User: The target is a bacterial YdhG-like domain-containing protein.

Target sequence: MTNRNPDVDAWFATYENPQKDLVQAVRNVMLAADSRLGEVIKWKAPTFVYKGNVASFFPRATRHVTLMFHTGASLPDPQGIFSGEGETGRSVQIADRADLDAKSEALQGLVRAWIAARDGSN

Starting binder sequence: SERGLNLFQRTYRLYNRLVKAARERHPGASPDDILARAFYVVAAIGLASPPDSDIEFDDEIVESLRPHV

A model of the two together, with the target as the first chain:
């Protein structure tokens, strides 16, 4: 997988959270959506990027893996996995591996919708 | 309400309110700069708060954060 960033691997090496393995699994689902999706460390957390910020983890959450989609309101969410309302941001919570499996296709659809919008399909 | 859901609700609600505040404080800033200003504050709160906190961000708290965007 060529869209991995060693800086994010280094961040995980020192990351202490009971859900660390689930955070890695969510990371892998996101990166597998499209090889053009990148990742960086921003705001002391793994952040997915493609011509802008797509989503960041809240790494201190311990009951759910939490992704904030910085402009999630702009993305179609046909499977309804977003939490939130309002003009701009949305979040996704992932409780466990079964929940990730149930939401993986939806997560990847969000990534692909972002990339399509930024590549000028508009 | 579940503690995890309360955290998620407060976080995106806070972010959306701080985006509005950042637009008001910085009307000439780019859209990306506005979003970064708002998320910087949200991320700092997330790092400083107890994990999975149920703390609500009422109007007084949001107003106290407004100068930081």
């Amino acid at each position: 997988m060529t869209n991995r960033n060693p800086d994010v691997d280094a961040w995980f090496a020192t990351y202490e959270n009971p859900q660390k393995d689930l955070v890695q699994a969510v990371r892998n689902v996101m990166l597998a959506a499209d090889s053009r999706l990148g990742e960086v460390i921003k705001w002391k957390a793994p952040t997915f990027v493609y011509k802008g910020n797509v989503a960041s983890f809240f790494p201190r959450a311990t009951r759910h893996v939490t992704l904030m989609f910085h402009t999630g309101a702009s993305l179609p969410d046909p499977q309804g996995i977003f939490s939130g309302e309002g003009e701009t941001g949305r979040s996704v919570q992932i409780a466990d591996r079964a929940d990730l499996d149930a939401k993986s296709e939806a997560l990847q659809g969000l990534v692909r919708a972002w990339i399509a919008a930024r590549d000028g399909s508009n | 309400s579940e503690r995890g859901l309360n955290l998620f609700q407060r976080t995106y609600r806070l972010y959306n309110r701080l985006v509005k505040a950042a637009r008001e404080r910085h009307p000439g800033a780019s859209p990306d700069d506005i979003l970064a200003r708002a998320f910087y504050v949200v991320a700092a709160i997330g790092l400083a708060s107890p994990p999975d906190s149920d703390i609500e961000f009422d109007d007084e708290i949001v107003e106290s954060l407004r100068p930081h965007v």

The structures and all effects on binding are computed predictions, not measurements. What does A43I do in the binder's second helix?

Reply: The modelled interaction gets weaker. Binder Ala43 rests against target Trp43, and isoleucine keeps that contact while also reaching target Phe58. However, binder Leu47 loses its backbone hydrogen bond to target Arg60, which suggests that the bulkier, branched side chain nudges the helix out of position. The starting design remains the baseline.

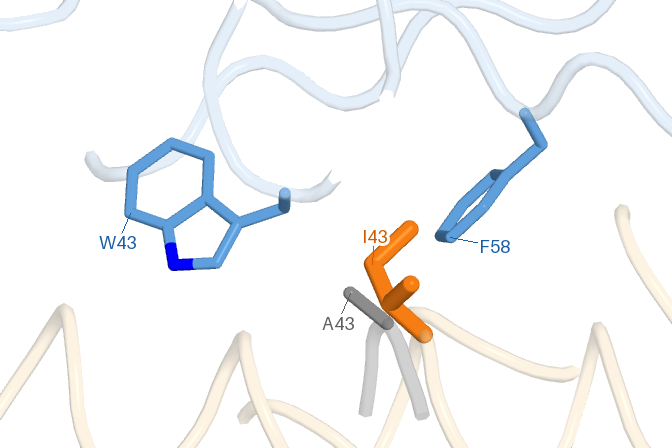
A43I beside target Trp43 and Phe58, with the old side chain in gray, the new one in orange and target residues in blue. In every panel, a dashed line is a polar contact in that particular model; the text follows the consensus of the predictions, so the two can differ.

User: What about V19Y, in the first helix?

Reply: This makes the modelled interaction much weaker. Binder Val19 only grazes target Thr88. The tyrosine design has no reliable predicted placement, so there are no new contacts to interpret, though a large ring may simply not fit here. Valine stays.

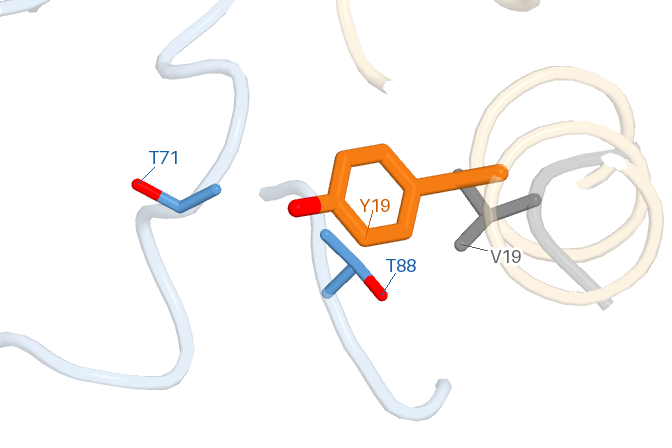
V19Y with target Thr71 and Thr88.

User: And Y12V, in the same helix?

Reply: The modelled interaction becomes much stronger. Binder Tyr12 lies against target Met68, Ser83 and Gly84, whereas valine sits against Met68 and Arg90. Elsewhere, binder Asn16 gains contact with target Gly86 and binder Leu47 with target Pro59, although binder Thr11 leaves target Phe58. A compact hydrophobic side chain probably lets the helix settle better on this surface. This design becomes the baseline.

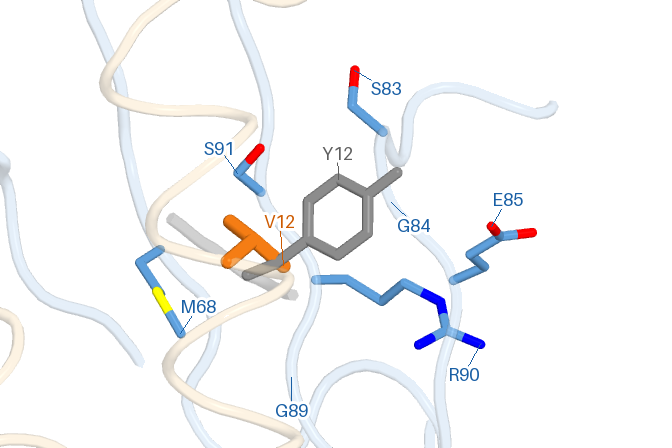
Y12V among target residues including Met68, Ser83, Gly84 and Arg90.

User: How does the design combining F8Y, A36Q and F39Q fare?

Reply: It gives a stronger modelled interaction. In the binder's first helix, Tyr8 keeps phenylalanine's contacts with target Phe58, Ala61 and Thr66, gives up Arg60, and adds a hydrogen bond to the Ala61 backbone, which its hydroxyl makes possible. In the second helix, Gln36 only brushes target Trp43, as alanine does. Binder Gln39 retains target Trp43, Met68 and His70 but lacks phenylalanine's contacts with Ser56 and Phe58.

Binder Thr11 and Val12 now meet target Phe58, and binder Gln9 hydrogen-bonds to target Ser83. The added hydrogen bonds may help, but no single substitution can take the credit. All three enter the baseline.

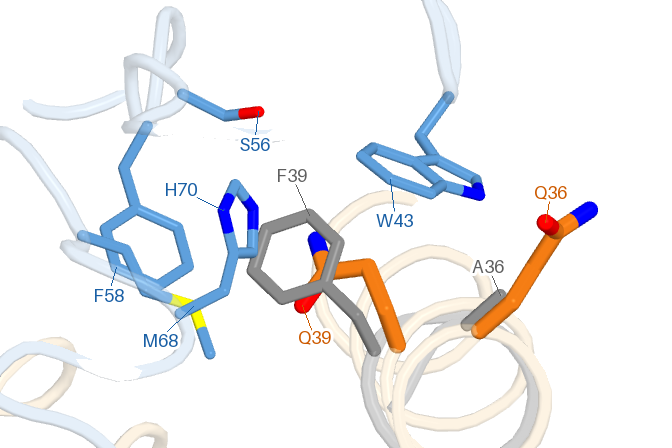
F39Q and A36Q with target Trp43, Ser56, Phe58, Met68 and His70.

User: What happens with Q9E, Y15A and L35Y together?

Reply: The modelled interaction is far weaker, and the binder cannot be placed with confidence. In the baseline, binder Gln9 hydrogen-bonds to target Ser83, and Leu35, in the second helix, touches target Thr71. Binder Tyr15, in the first helix, lies across target Met68, His70, Thr88 and Gly89 and hydrogen-bonds to the His70 backbone. Removing that ring is a plausible cause, but the other substitutions could contribute. None is kept.

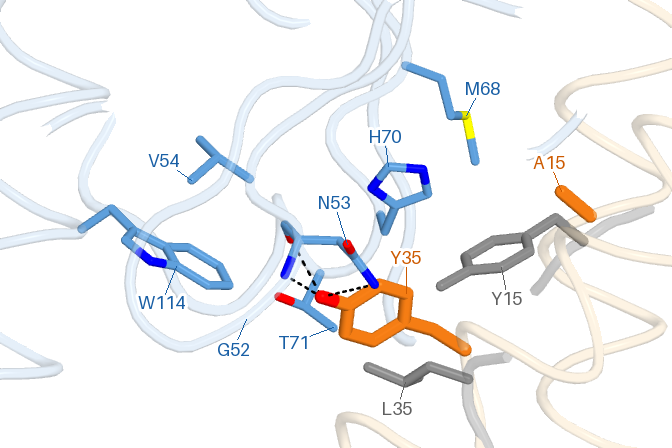
Y15A and L35Y near target residues including Asn53, Met68, His70 and Thr71.

User: What does T11L do in the first helix?

Reply: It strengthens the modelled interaction. Both threonine and leucine contact target Phe58, but leucine's larger, nonpolar side chain probably suits the aromatic ring better. Binder Gln36 and Tyr40 also gain contact with target Trp43. Binder Asn16 shifts its packing from target Thr88 to Gly86, while binder Val12 loses target Phe58 and Gly89. T11L joins the baseline.

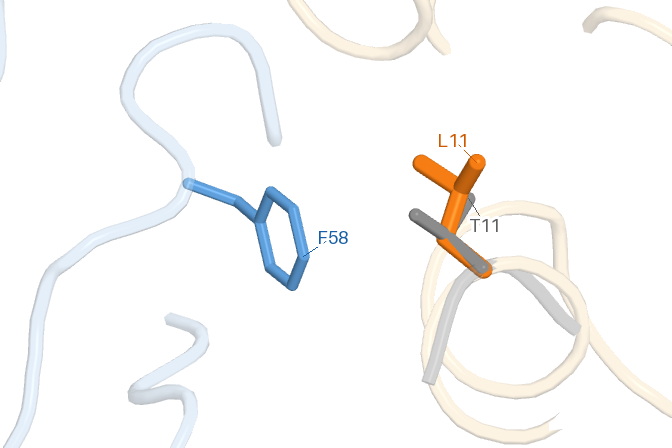
T11L next to target Phe58.

User: And L35M?

Reply: The modelled interaction is essentially unchanged. Methionine trades leucine's contact with target Thr71 for Asn53 and His70. Binder Arg23 gains a hydrogen bond to target Thr88, and binder Asp32 a salt bridge to target Arg118, with no net benefit. Either hydrophobic side chain seems acceptable, and the baseline keeps leucine.

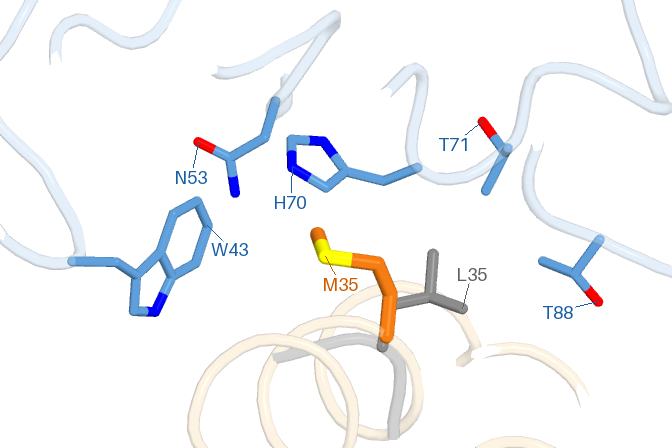
L35M with nearby target residues, including Asn53, His70 and Thr71.

User: What about D33E, in the second helix?

Reply: There is no appreciable change in the modelled interaction. Neither aspartate nor glutamate makes a lasting contact with the target, and the negative charge is preserved, which probably explains the indifference. Aspartate stays.

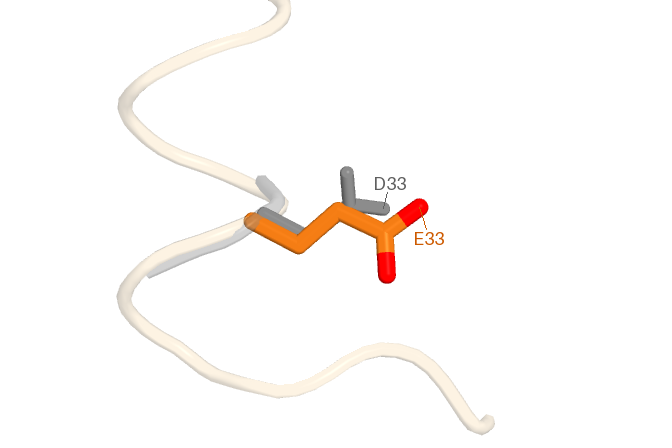
D33E, with no target residue close enough to be drawn.

User: How does Y40Q compare?

Reply: The modelled interaction holds about level. Binder Tyr40, in the second helix, leans on target Trp43, while glutamine hardly reaches it. A salt bridge appears between binder Asp32 and target Arg118. Either the ring contact contributes little or its loss is offset. The baseline retains tyrosine.

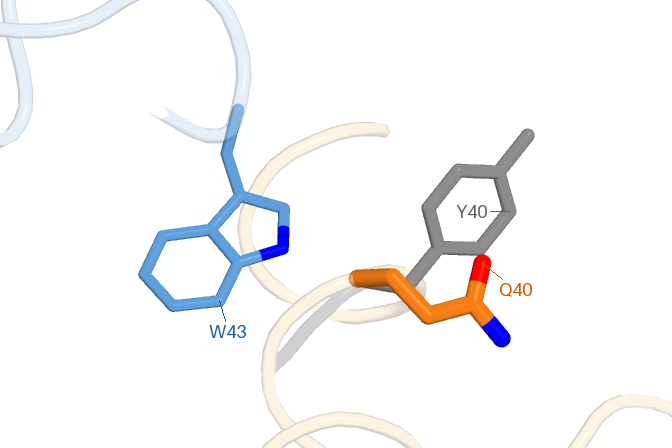
Y40Q beside target Trp43.

User: What comes of combining Y15T, L35S and L47Y?

Reply: A much weaker modelled interaction. Binder Thr15 keeps only target Met68, losing tyrosine's other packing and its hydrogen bond to the His70 backbone. Binder Ser35 just skims target His70 and Thr71. At the end of the second helix, Tyr47 keeps target Lys44 and the backbone hydrogen bond to Arg60 but loses Pro59.

New contacts from binder Val19 to target Thr88 and binder Asp32 to target Arg118 do not compensate. Losing binder Tyr15 is again a suspect, though again not isolated. The baseline stands.

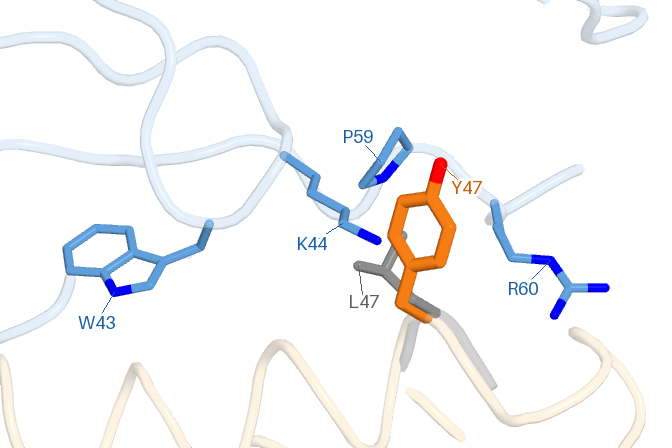
L47Y with target Trp43, Lys44, Pro59 and Arg60.

User: What does D32E do?

Reply: It leaves the modelled interaction about the same. Binder Asp32, in the second helix, has only a glancing contact with target Arg118 in the baseline, and glutamate finds no consistent partner. Extra reach appears to offer nothing here, so aspartate remains.

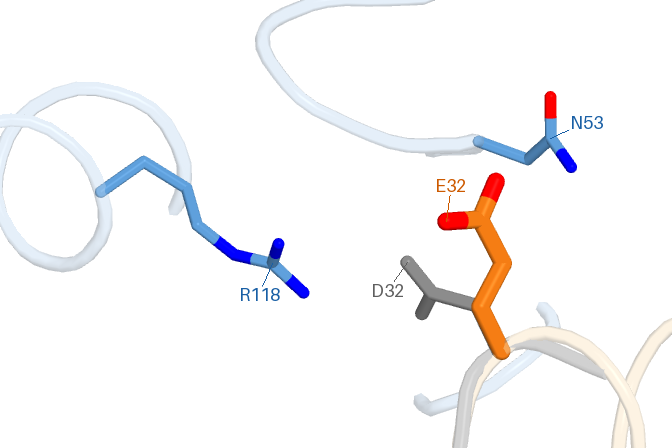
D32E near target Asn53 and Arg118.

User: And Y8L?

Reply: The modelled interaction weakens. Leucine still touches target Phe58, Ala61 and Thr66, but it has no hydroxyl to bond to the Ala61 backbone. The hydrogen bond from binder Asn6 to target Gln93 also disappears. This suggests that tyrosine's polar tip, and perhaps its ring shape, adds something beyond hydrophobic contact. The baseline keeps Tyr8.

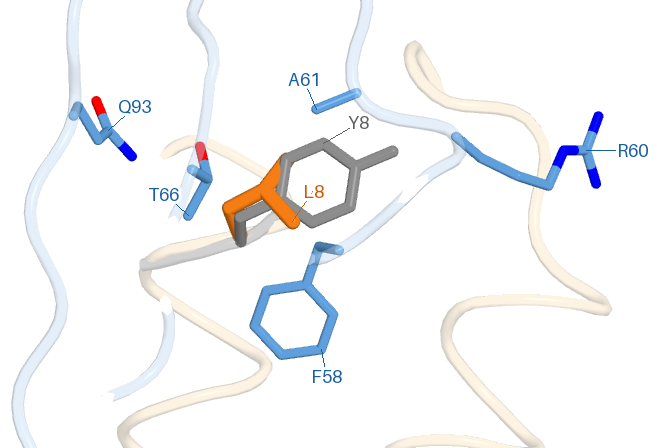
Y8L with target Phe58, Arg60, Ala61, Thr66 and Gln93.

User: How about the design with Q39M, V42A and P51L?

Reply: Its modelled interaction is weaker. Binder Met39 adds target Phe58 and Met68 to glutamine's contacts with Trp43 and His70. In the loop after the second helix, binder Leu51 keeps proline's contact with target Arg60 and adds Thr62. Within that helix, however, Ala42 loses valine's hold on target Phe58.

Elsewhere, binder Asp52 gains a salt bridge to target Arg63, binder Leu47 shifts its packing from target Pro59 to Arg60, and binder Asn16 loses target Gly86. Shrinking Val42 may outweigh the added contacts, but the three effects cannot be separated. None carries forward.

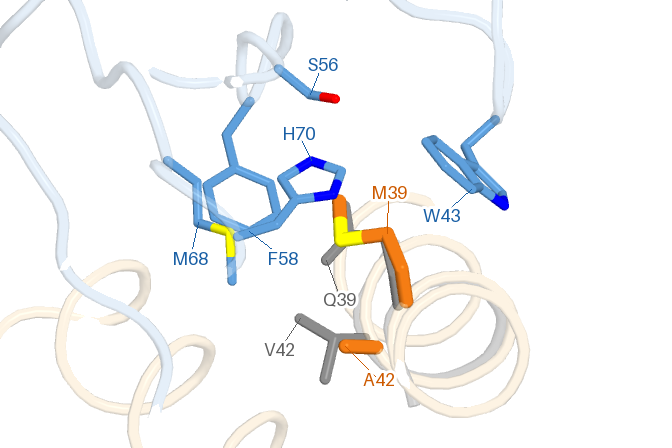
Q39M and V42A with target Trp43, Ser56, Phe58, Met68 and His70.

User: What does L47Y do alone?

Reply: The modelled interaction stays much as it is. Tyrosine preserves leucine's contacts with target Lys44 and Pro59 and the backbone hydrogen bond to Arg60. It also lies against Arg60 and bonds to the Lys44 backbone, to no evident advantage. This points to Y15T, L35S or both as the source of the loss when they accompany L47Y. Leucine remains in the baseline.

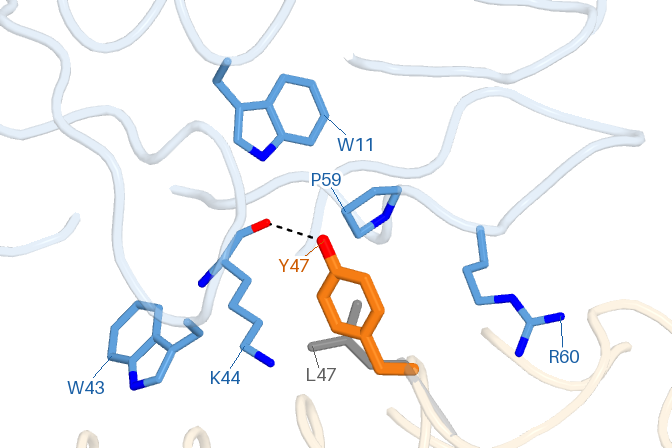
L47Y among target residues including Lys44, Pro59 and Arg60.

User: And L47Q?

Reply: With glutamine, the modelled interaction is comparable to the baseline's. Contact with target Pro59 is lost, while the Lys44 contact and the backbone hydrogen bond to Arg60 persist. Leucine, tyrosine and glutamine all share these two features, so backbone placement may matter more here than side-chain identity. The substitution is not adopted.

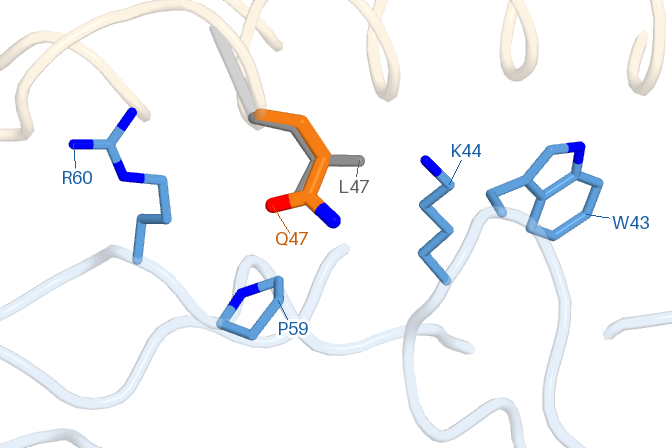
L47Q with target Trp43, Lys44, Pro59 and Arg60.

User: What happens with Q9E, Q36D and Y40G?

Reply: Together they make little difference to the modelled interaction. Binder Glu9 keeps the hydrogen bond to target Ser83 and adds packing and a hydrogen bond with Gln93. Binder Asp36 still touches target Trp43 and gains a hydrogen bond to Asn53, whereas binder Gly40 nearly loses contact with Trp43. Binder Asp32 forms a salt bridge with target Arg118. Gains and losses may cancel, or each may be small. The baseline is retained.

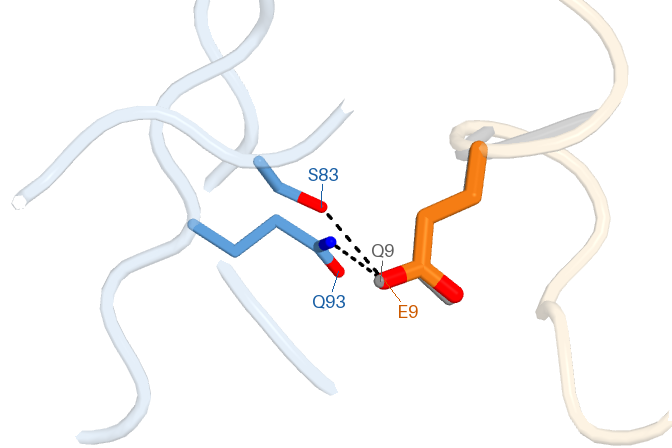
Q9E beside target Ser83 and Gln93.

User: Which design is best overall, and what does this target want from a binder?

Reply: The best carries F8Y, T11L, Y12V, A36Q and F39Q. Its modelled interaction is much stronger than the starting design's, and its interface is predicted with confidence.

Its sequence is: SERGLNLYQRLVRLYNRLVKAARERHPGASPDDILQRAQYVVAAIGLASPPDSDIEFDDEIVESLRPHV

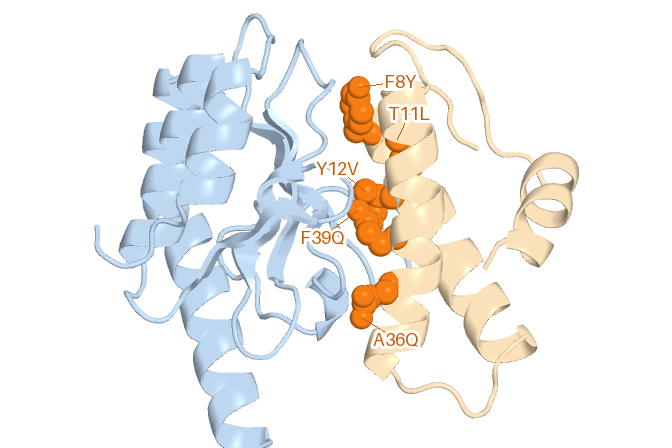
The whole final complex, with the target in pale blue, the binder in pale orange and side chains that differ from the start as orange spheres.

On the binder's first helix, the predictions favor tyrosine at position 8, bonding to the target Ala61 backbone, leucine at 11 against target Phe58, and a compact valine at 12 against target Met68 and Arg90. They also support keeping binder Tyr15 across target Met68 and His70, although that evidence comes from combined substitutions. Binder Asn16 bonds to the backbone of target Glu85, Thr88 and Gly89, but no alternative is tested.

On the second helix, the favored design places Gln36, Gln39 and a small Ala43 against target Trp43, with Val42 on target Phe58. Binder residues 47 and 49 make backbone hydrogen bonds to target Arg60. Binder positions 32, 33, 35, 40 and 47 tolerate the single substitutions tried, without benefit.

The predictions argue against tyrosine at binder positions 12 and 19, isoleucine at 43, leucine at 8 and, less certainly, small residues at 15. They favor matching each side chain's size and polarity to its site over simply adding contacts.